# Editing a minibinder against a plant leucine-rich repeat protein

The target is a leucine-rich repeat-containing N-terminal plant-type domain-containing protein from Pentapetalae.

Target sequence: MRGNETDRLALLAIKAQIKQDPHNVFSSWNESIHFCFWHGVSCGRRHRQRVTRLDVQSQRLAGSLSPHIGNLSFLRELVLQNNSFSNKIPPEIGHLRRLQVLSLYRNSFSGPIPYNISYCSNLIFMYFGSNGLVGKIPSEFGSLPKLREIVLEKII

Starting binder: MEENEEYVELILEEFDKDGEVIRRNSLRIKPENNVEEIKKEFLEIMKKLIKNAKNAELEEIFNKGKDGKTTIKKYNLEEIKKLLE

In silico complex, binder last:
């Protein structure tokens, strides 16, 4: 019960940071249906009703990514590629201990790649290319035990 | 538009005993950046990831854009280890 409410509130905080939604992705994010049926949201197959995947790729979304993303504690896949997300990558992504796929490719994220992402010890795939990211590649990524693929582009 | 850009790309692949790719890591660097410094940072991270690899290949791709000639340098595991010394 608490986990369902925590997930719902985190999703609503994510929706609140969106400034442009030309395909009306977030129109389904309302009280008329359970959040596991919201566009782009997938829940686990077991009876926990926890968010395991958020995929809103290629929707021409604009806005920032809420730090409350870090409260989706069962999240395995975050796929935001090919949008216009801006501002920093929240270091709170590092709270996502189950995260396996992080795709932020082709957005307008700025600032550094947070070293806190290295806390996601289950990461298999990370995609940061085609953003406005700066600074060094966190050396801590070399210690990620399950990492199979990193794709980096245009680090200025 | 972005496919017309010049870049240096590093692709590091690790293989299992049967020749299947089990890890693949890549980085694209725009030529206006300090390519050698960024390459060094990437390879230092890769050094940790491939510590116990039995087989690996690094490709360094210099892409001169749509109208230019692309060149590729290839390194085997022993050569990669020398780069990391």
């Amino acid at each position: 019960m608490r986990g369902n409410e925590t997930d719902r509130l985190a999703l609503l905080a994510i929706k609140a940071q969106i400034k442009q939604d030309p395909h009306n992705v977030f129109s389904s994010w309302n009280e008329s249906i359970h959040f596991c049926f919201w566009h782009g949201v997938s829940c686990g197959r077991r009876h926990r009703q926890r968010v395991t995947r958020l995929d809103v790729q290629s929707q021409r979304l604009a806005g920032s990514l809420s730090p409350h993303i870090g409260n989706l504690s069962f999240l395995r896949e975050l796929v935001l590629q090919n949008n216009s997300f801006s501002n920093k990558i929240p270091p709170e992504i590092g709270h996502l201990r189950r995260l396996q796929v992080l795709s932020l490719y082709r957005n307008s994220f700025s600032g550094p790649i947070p070293y806190n992402i290295s806390y996601c010890s289950n990461l298999i795939f990370m995609y940061f290319g085609s953003n406005g990211l700066v600074g060094k590649i966190p050396s801590e990524f070399g210690s990620l035990p399950k990492l199979r693929e990193i794709v980096l582009e245009k680090i200025i | 538009m972005e496919e017309n850009e010049e870049y240096v790309e590093l692709i590091l692949e690790e293989f299992d005993k049967d020749g299947e790719v089990i890890r693949r890591n890549s980085l694209r660097i725009k030529p206006e950046n300090n390519v050698e410094e960024i390459k060094k940072e990437f390879l230092e991270i890769m050094k940790k990831l491939i510590k116990n690899a039995k087989n690996a290949e690094l490709e360094e791709i210099f892409n001169k854009g749509k109208d230019g000639k692309t060149t590729i340098k290839k390194y085997n595991l022993e050569e990669i280890k020398k780069l990391l010394e």

All structures and binding effects described here are computed, not measured.

## 1. I45N

The short version for I45N: much worse predicted binding. Ile45, on the binder's first helix, rests against target Ile137, Ser139 and Phe141. With asparagine there, no reliable complex is predicted, probably because a polar amide is costly to bury against this largely greasy patch.

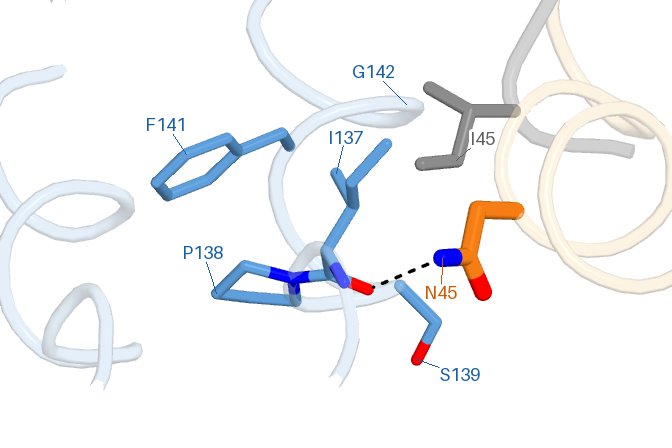
I45N, with the old side chain in gray, the new one in orange, and target residues including Ile137, Ser139 and Phe141 in blue. In every panel, a dashed line is a polar contact in that particular model; some don't hold up in repeat predictions, and the text doesn't count them.

## 2. K48R

After K48R, the binder is predicted to hold the target about as tightly as the best design so far, still the starting one. Lysine and arginine both lean on target Gly142, so one long, positive side chain seems to stand in for the other. The binder keeps Lys48.

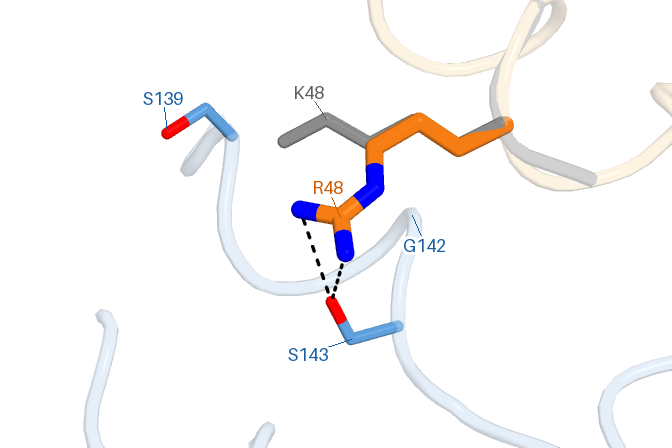
K48R beside target Ser139, Gly142 and Ser143.

## 3. M46K

The predicted effect of M46K on affinity is strongly detrimental. Met46, on the binder's helix, only grazes target Ile150, yet lysine leaves no convincing bound arrangement. That faint contact hardly explains the result; methionine may support the binder's own packing, where a charge would be unwelcome.

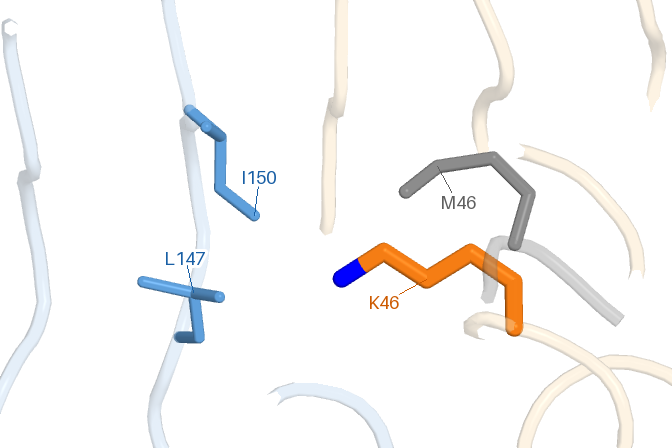
M46K near target Leu147 and Ile150.

## 4. L27N

In short, L27N is predicted to bind far worse. Leu27, on the binder's second strand, sits against target Leu152, and the asparagine design cannot be placed on the target with confidence. The side chains are similar in size, which points to lost hydrophobic character as the cause.

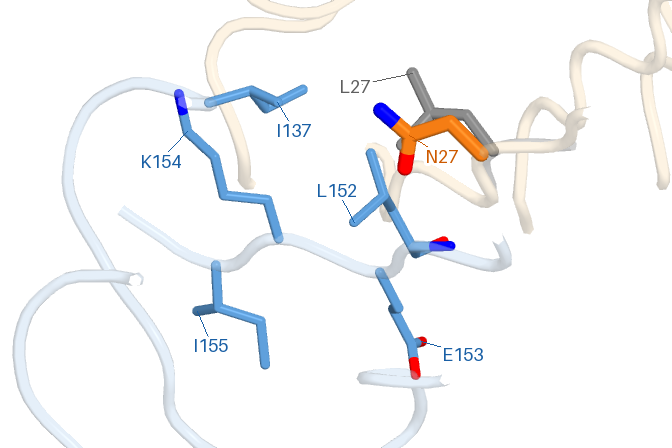
L27N with target Ile137, Leu152, Glu153 and Lys154.

## 5. M46Q

After M46Q, the modelled grip is much looser than that of the best design so far. Binder Met46 brushes target Ile150, whereas glutamine gives no dependable complex. Since glutamine is neutral, charge alone cannot explain the trouble here, and the position seems to need a nonpolar side chain.

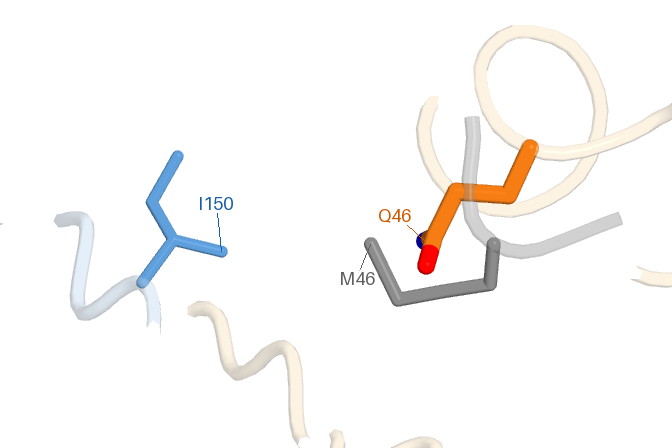
M46Q next to target Ile150.

## 6. I45V

The expected effect of I45V on affinity is beneficial. Valine keeps the packing against target Ile137 and Phe141 while giving up Ser139. Elsewhere, binder Leu27 now reaches target Glu153 and Lys154, and binder Glu41 gains a salt bridge to that lysine.

Unlike asparagine, valine trims the side chain while staying hydrophobic, which may let the binder settle more snugly. I45V is carried forward.

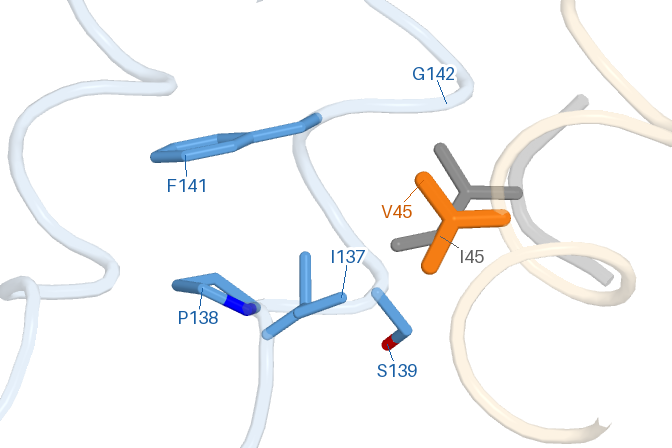
I45V against target Ile137, Ser139 and Phe141.

## 7. L27P

The short version for L27P: predicted binding is much weaker than for the I45V design. Binder Leu27 lies along target Leu152, Glu153 and Lys154, and with proline no trustworthy complex emerges. Proline has less reach and no backbone NH, so it probably both removes packing and distorts the strand.

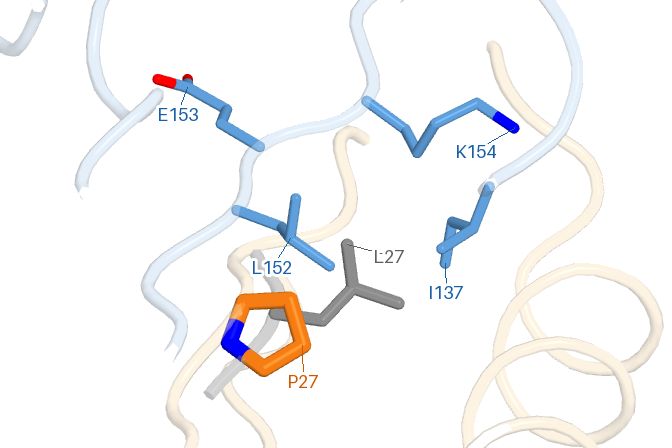
L27P laid onto the earlier design's pose, near target Leu152, Glu153 and Lys154.

## 8. E41W

After E41W, the binder is expected to hold on far more loosely than the best design so far. Binder Glu41 forms salt bridges with target Lys136 and Lys154, touches Lys136 and Ile137, and hydrogen-bonds to the Ile137 backbone. The tryptophan design has no well-defined binding mode. A bulky, neutral ring presumably cannot replace a carboxylate between two lysines.

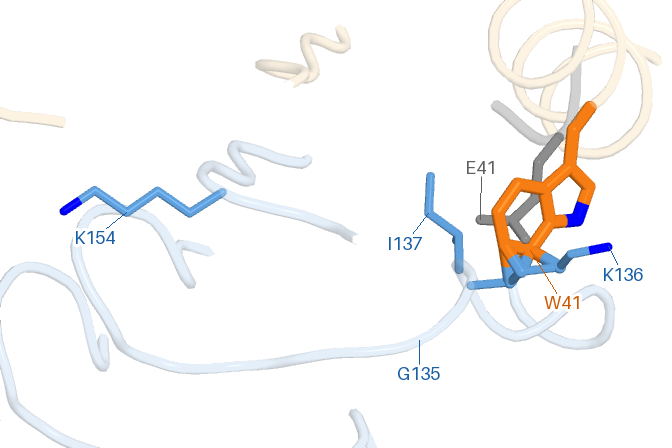
E41W among target Lys136, Ile137 and Lys154.

## 9. L49Y

The predicted effect of L49Y on affinity is strongly beneficial. Leu49, on the binder's helix, nestles against target Gly142 and Leu147. Tyrosine keeps both contacts and adds hydrogen bonds to the backbone of target Phe141 and Leu144. The ring apparently does leucine's job while the hydroxyl anchors it at the end of a short target helix.

Binder Val45 also picks up target Ser139. The gain comes despite lost backbone hydrogen bonds from binder Ile22 and Arg24 to target Arg148 and Ile150, respectively, and lost packing of binder Phe42 against target Leu152. L49Y joins I45V in the best design so far.

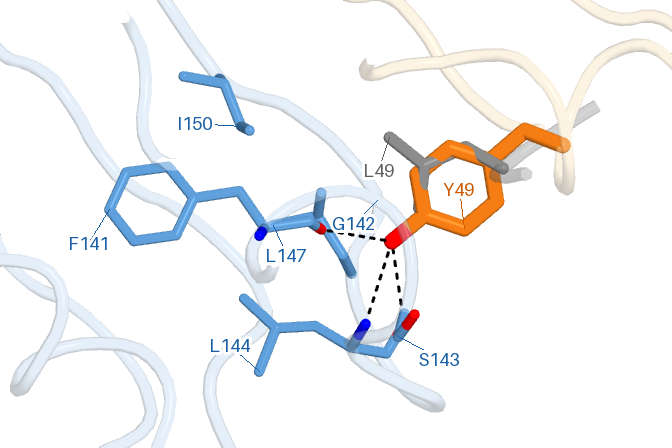
L49Y with target Phe141, Gly142, Leu144 and Leu147.

## 10. R28P

In short, R28P is expected to bind far worse than I45V/L49Y. Binder Arg28 pairs backbone to backbone with target Leu152 and Lys154 and lies against Glu153. Proline only skims Leu152 and Lys154, and binder Asn33 loses its hydrogen bond to the target's Ile155 backbone. Lacking an NH to donate, proline probably unzips this end of the strand pairing.

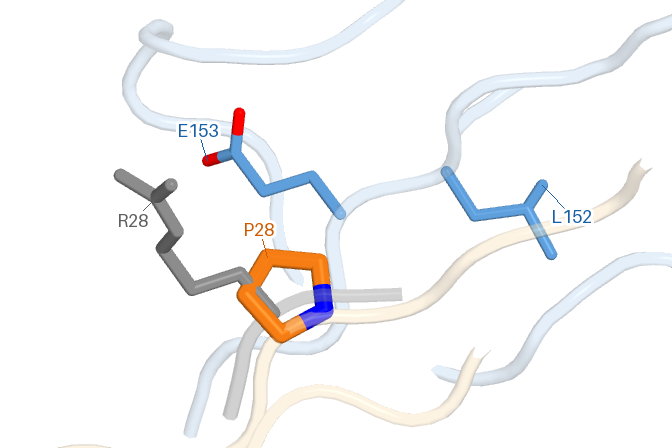
R28P opposite target Leu152 and Glu153.

## 11. I38N

After I38N, the computed hold is about as tight as that of the best design so far. Binder Ile38 presses against target Lys154, while asparagine hydrogen-bonds to it. Lysine offers both a greasy stem and a polar tip, so the trade looks even. The edit is not kept.

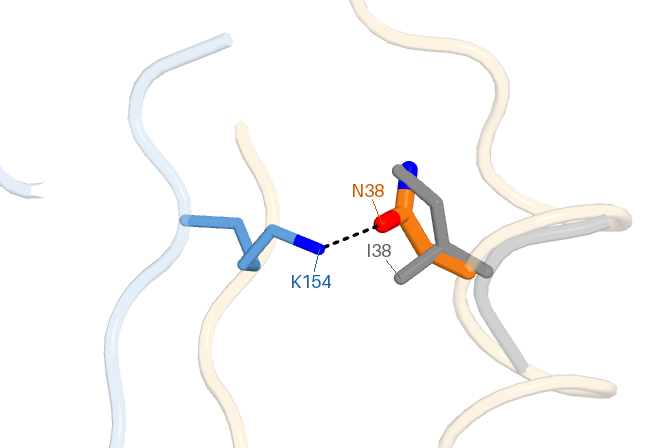
I38N beside target Lys154.

## 12. M46Y

The expected effect of M46Y on affinity is detrimental. Tyrosine makes fuller contact with target Ile150 than methionine does, binder Arg23 gains packing against target Leu147, and binder Arg24 regains its backbone bond to Ile150. However, binder Glu41 loses its hydrogen bond to target Ile137, binder Phe42 loses its packing there, and binder Asn33 loses its bond to target Ile155.

The partly nonpolar ring seems better tolerated than lysine or glutamine, but its bulk may shift the helix. Methionine stays.

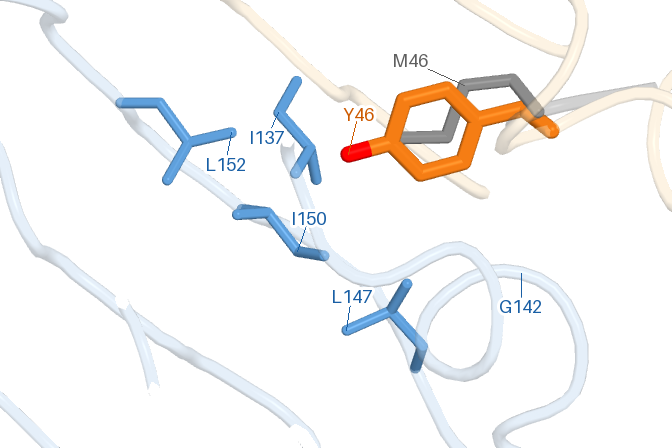
M46Y with target Ile137, Leu147, Ile150 and Leu152.

## 13. M1D

The short version for M1D: no change is predicted. Binder Met1 makes only glancing contact with target Arg106, Ser130 and Glu153, and aspartate makes no lasting contact at all. The N-terminus appears to contribute little, and the edit is dropped.

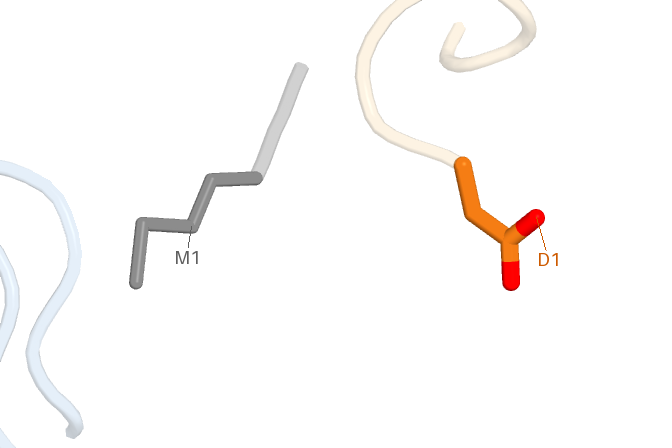
M1D, with the old binder laid onto the new pose and no target residue close enough to draw.

## 14. R23W

After R23W, the binder is predicted to hold on much more loosely than the best design so far. Binder Arg23 hydrogen-bonds to the backbone of target Leu147 and rests against Arg148. Tryptophan keeps only the packing, although binder Arg24 regains its backbone bond to target Ile150. The lost hydrogen bond is a plausible cause, perhaps compounded by the rigid ring.

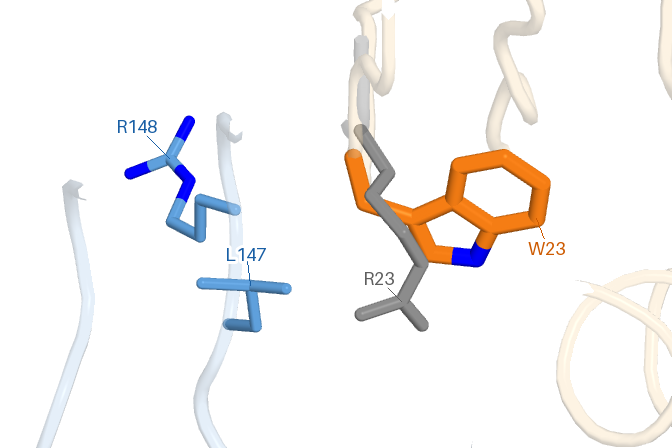
R23W beside target Leu147 and Arg148.

## 15. S26A

The modelled effect of S26A on affinity is detrimental. Alanine keeps serine's backbone hydrogen bonds to target Ile150 and Leu152, so the local contacts do not explain the drop. Farther off, binder Phe42 loses contact with target Ile137 while binder Arg24 regains its bond to target Ile150, hinting at a small shift in seating.

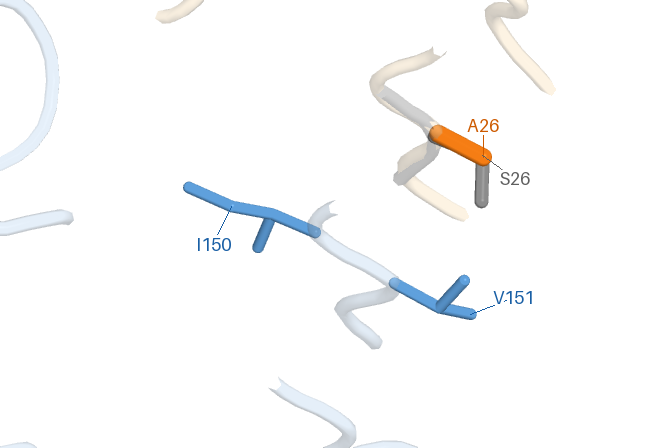
S26A across from target Ile150 and Val151.

## 16. N25Y

In short, N25Y is predicted to weaken binding. Binder Asn25 hydrogen-bonds to the backbone of target Ile150, whereas tyrosine lies against Leu147 and Ile150 instead. Binder Arg23 also loses its bond to target Leu147, though the backbone bond between binder Arg24 and target Ile150 returns. The added packing apparently does not pay for the lost polar contacts.

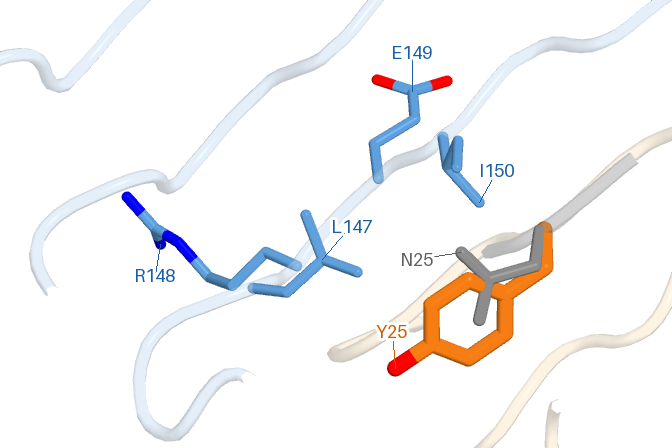
N25Y near target Leu147, Arg148, Glu149 and Ile150.

## What this target wants

The best design overall is I45V/L49Y, with a confidently modelled interface and predicted binding far better than the start.

Final binder: MEENEEYVELILEEFDKDGEVIRRNSLRIKPENNVEEIKKEFLEVMKKYIKNAKNAELEEIFNKGKDGKTTIKKYNLEEIKKLLE

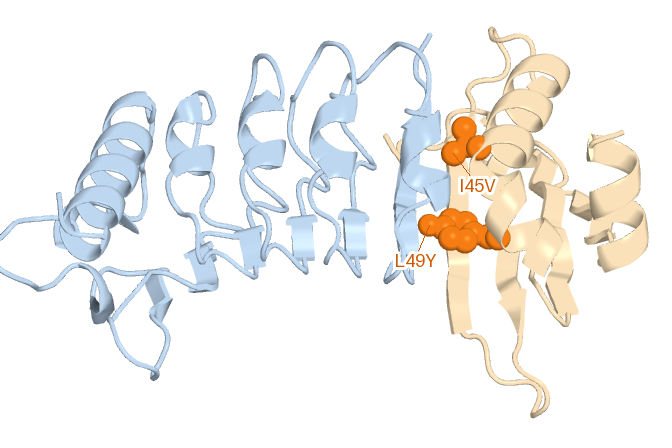
The final complex, with the target in pale blue, the binder in pale orange, and the I45V and L49Y side chains as orange spheres.

The predictions favor a binder strand whose Arg24, Ser26 and Arg28 pair backbone to backbone with the target from Arg148 to Lys154. Along it, they prefer side chains that hydrogen-bond to the target's backbone at binder positions 23 and 25, serine over alanine at 26, and hydrophobic leucine at 27.

On the binder's helix, they favor an acid at 41 facing the target's lysines, a compact hydrophobic residue at 45, methionine at 46, and tyrosine at 49 to combine packing with hydrogen bonding. Binder positions 1, 38 and 48 each tolerate the one substitution tried.

The predictions argue against proline in the pairing strand, polar replacements at binder positions 27, 45 and 46, and large aromatics at 23, 25, 41 and 46.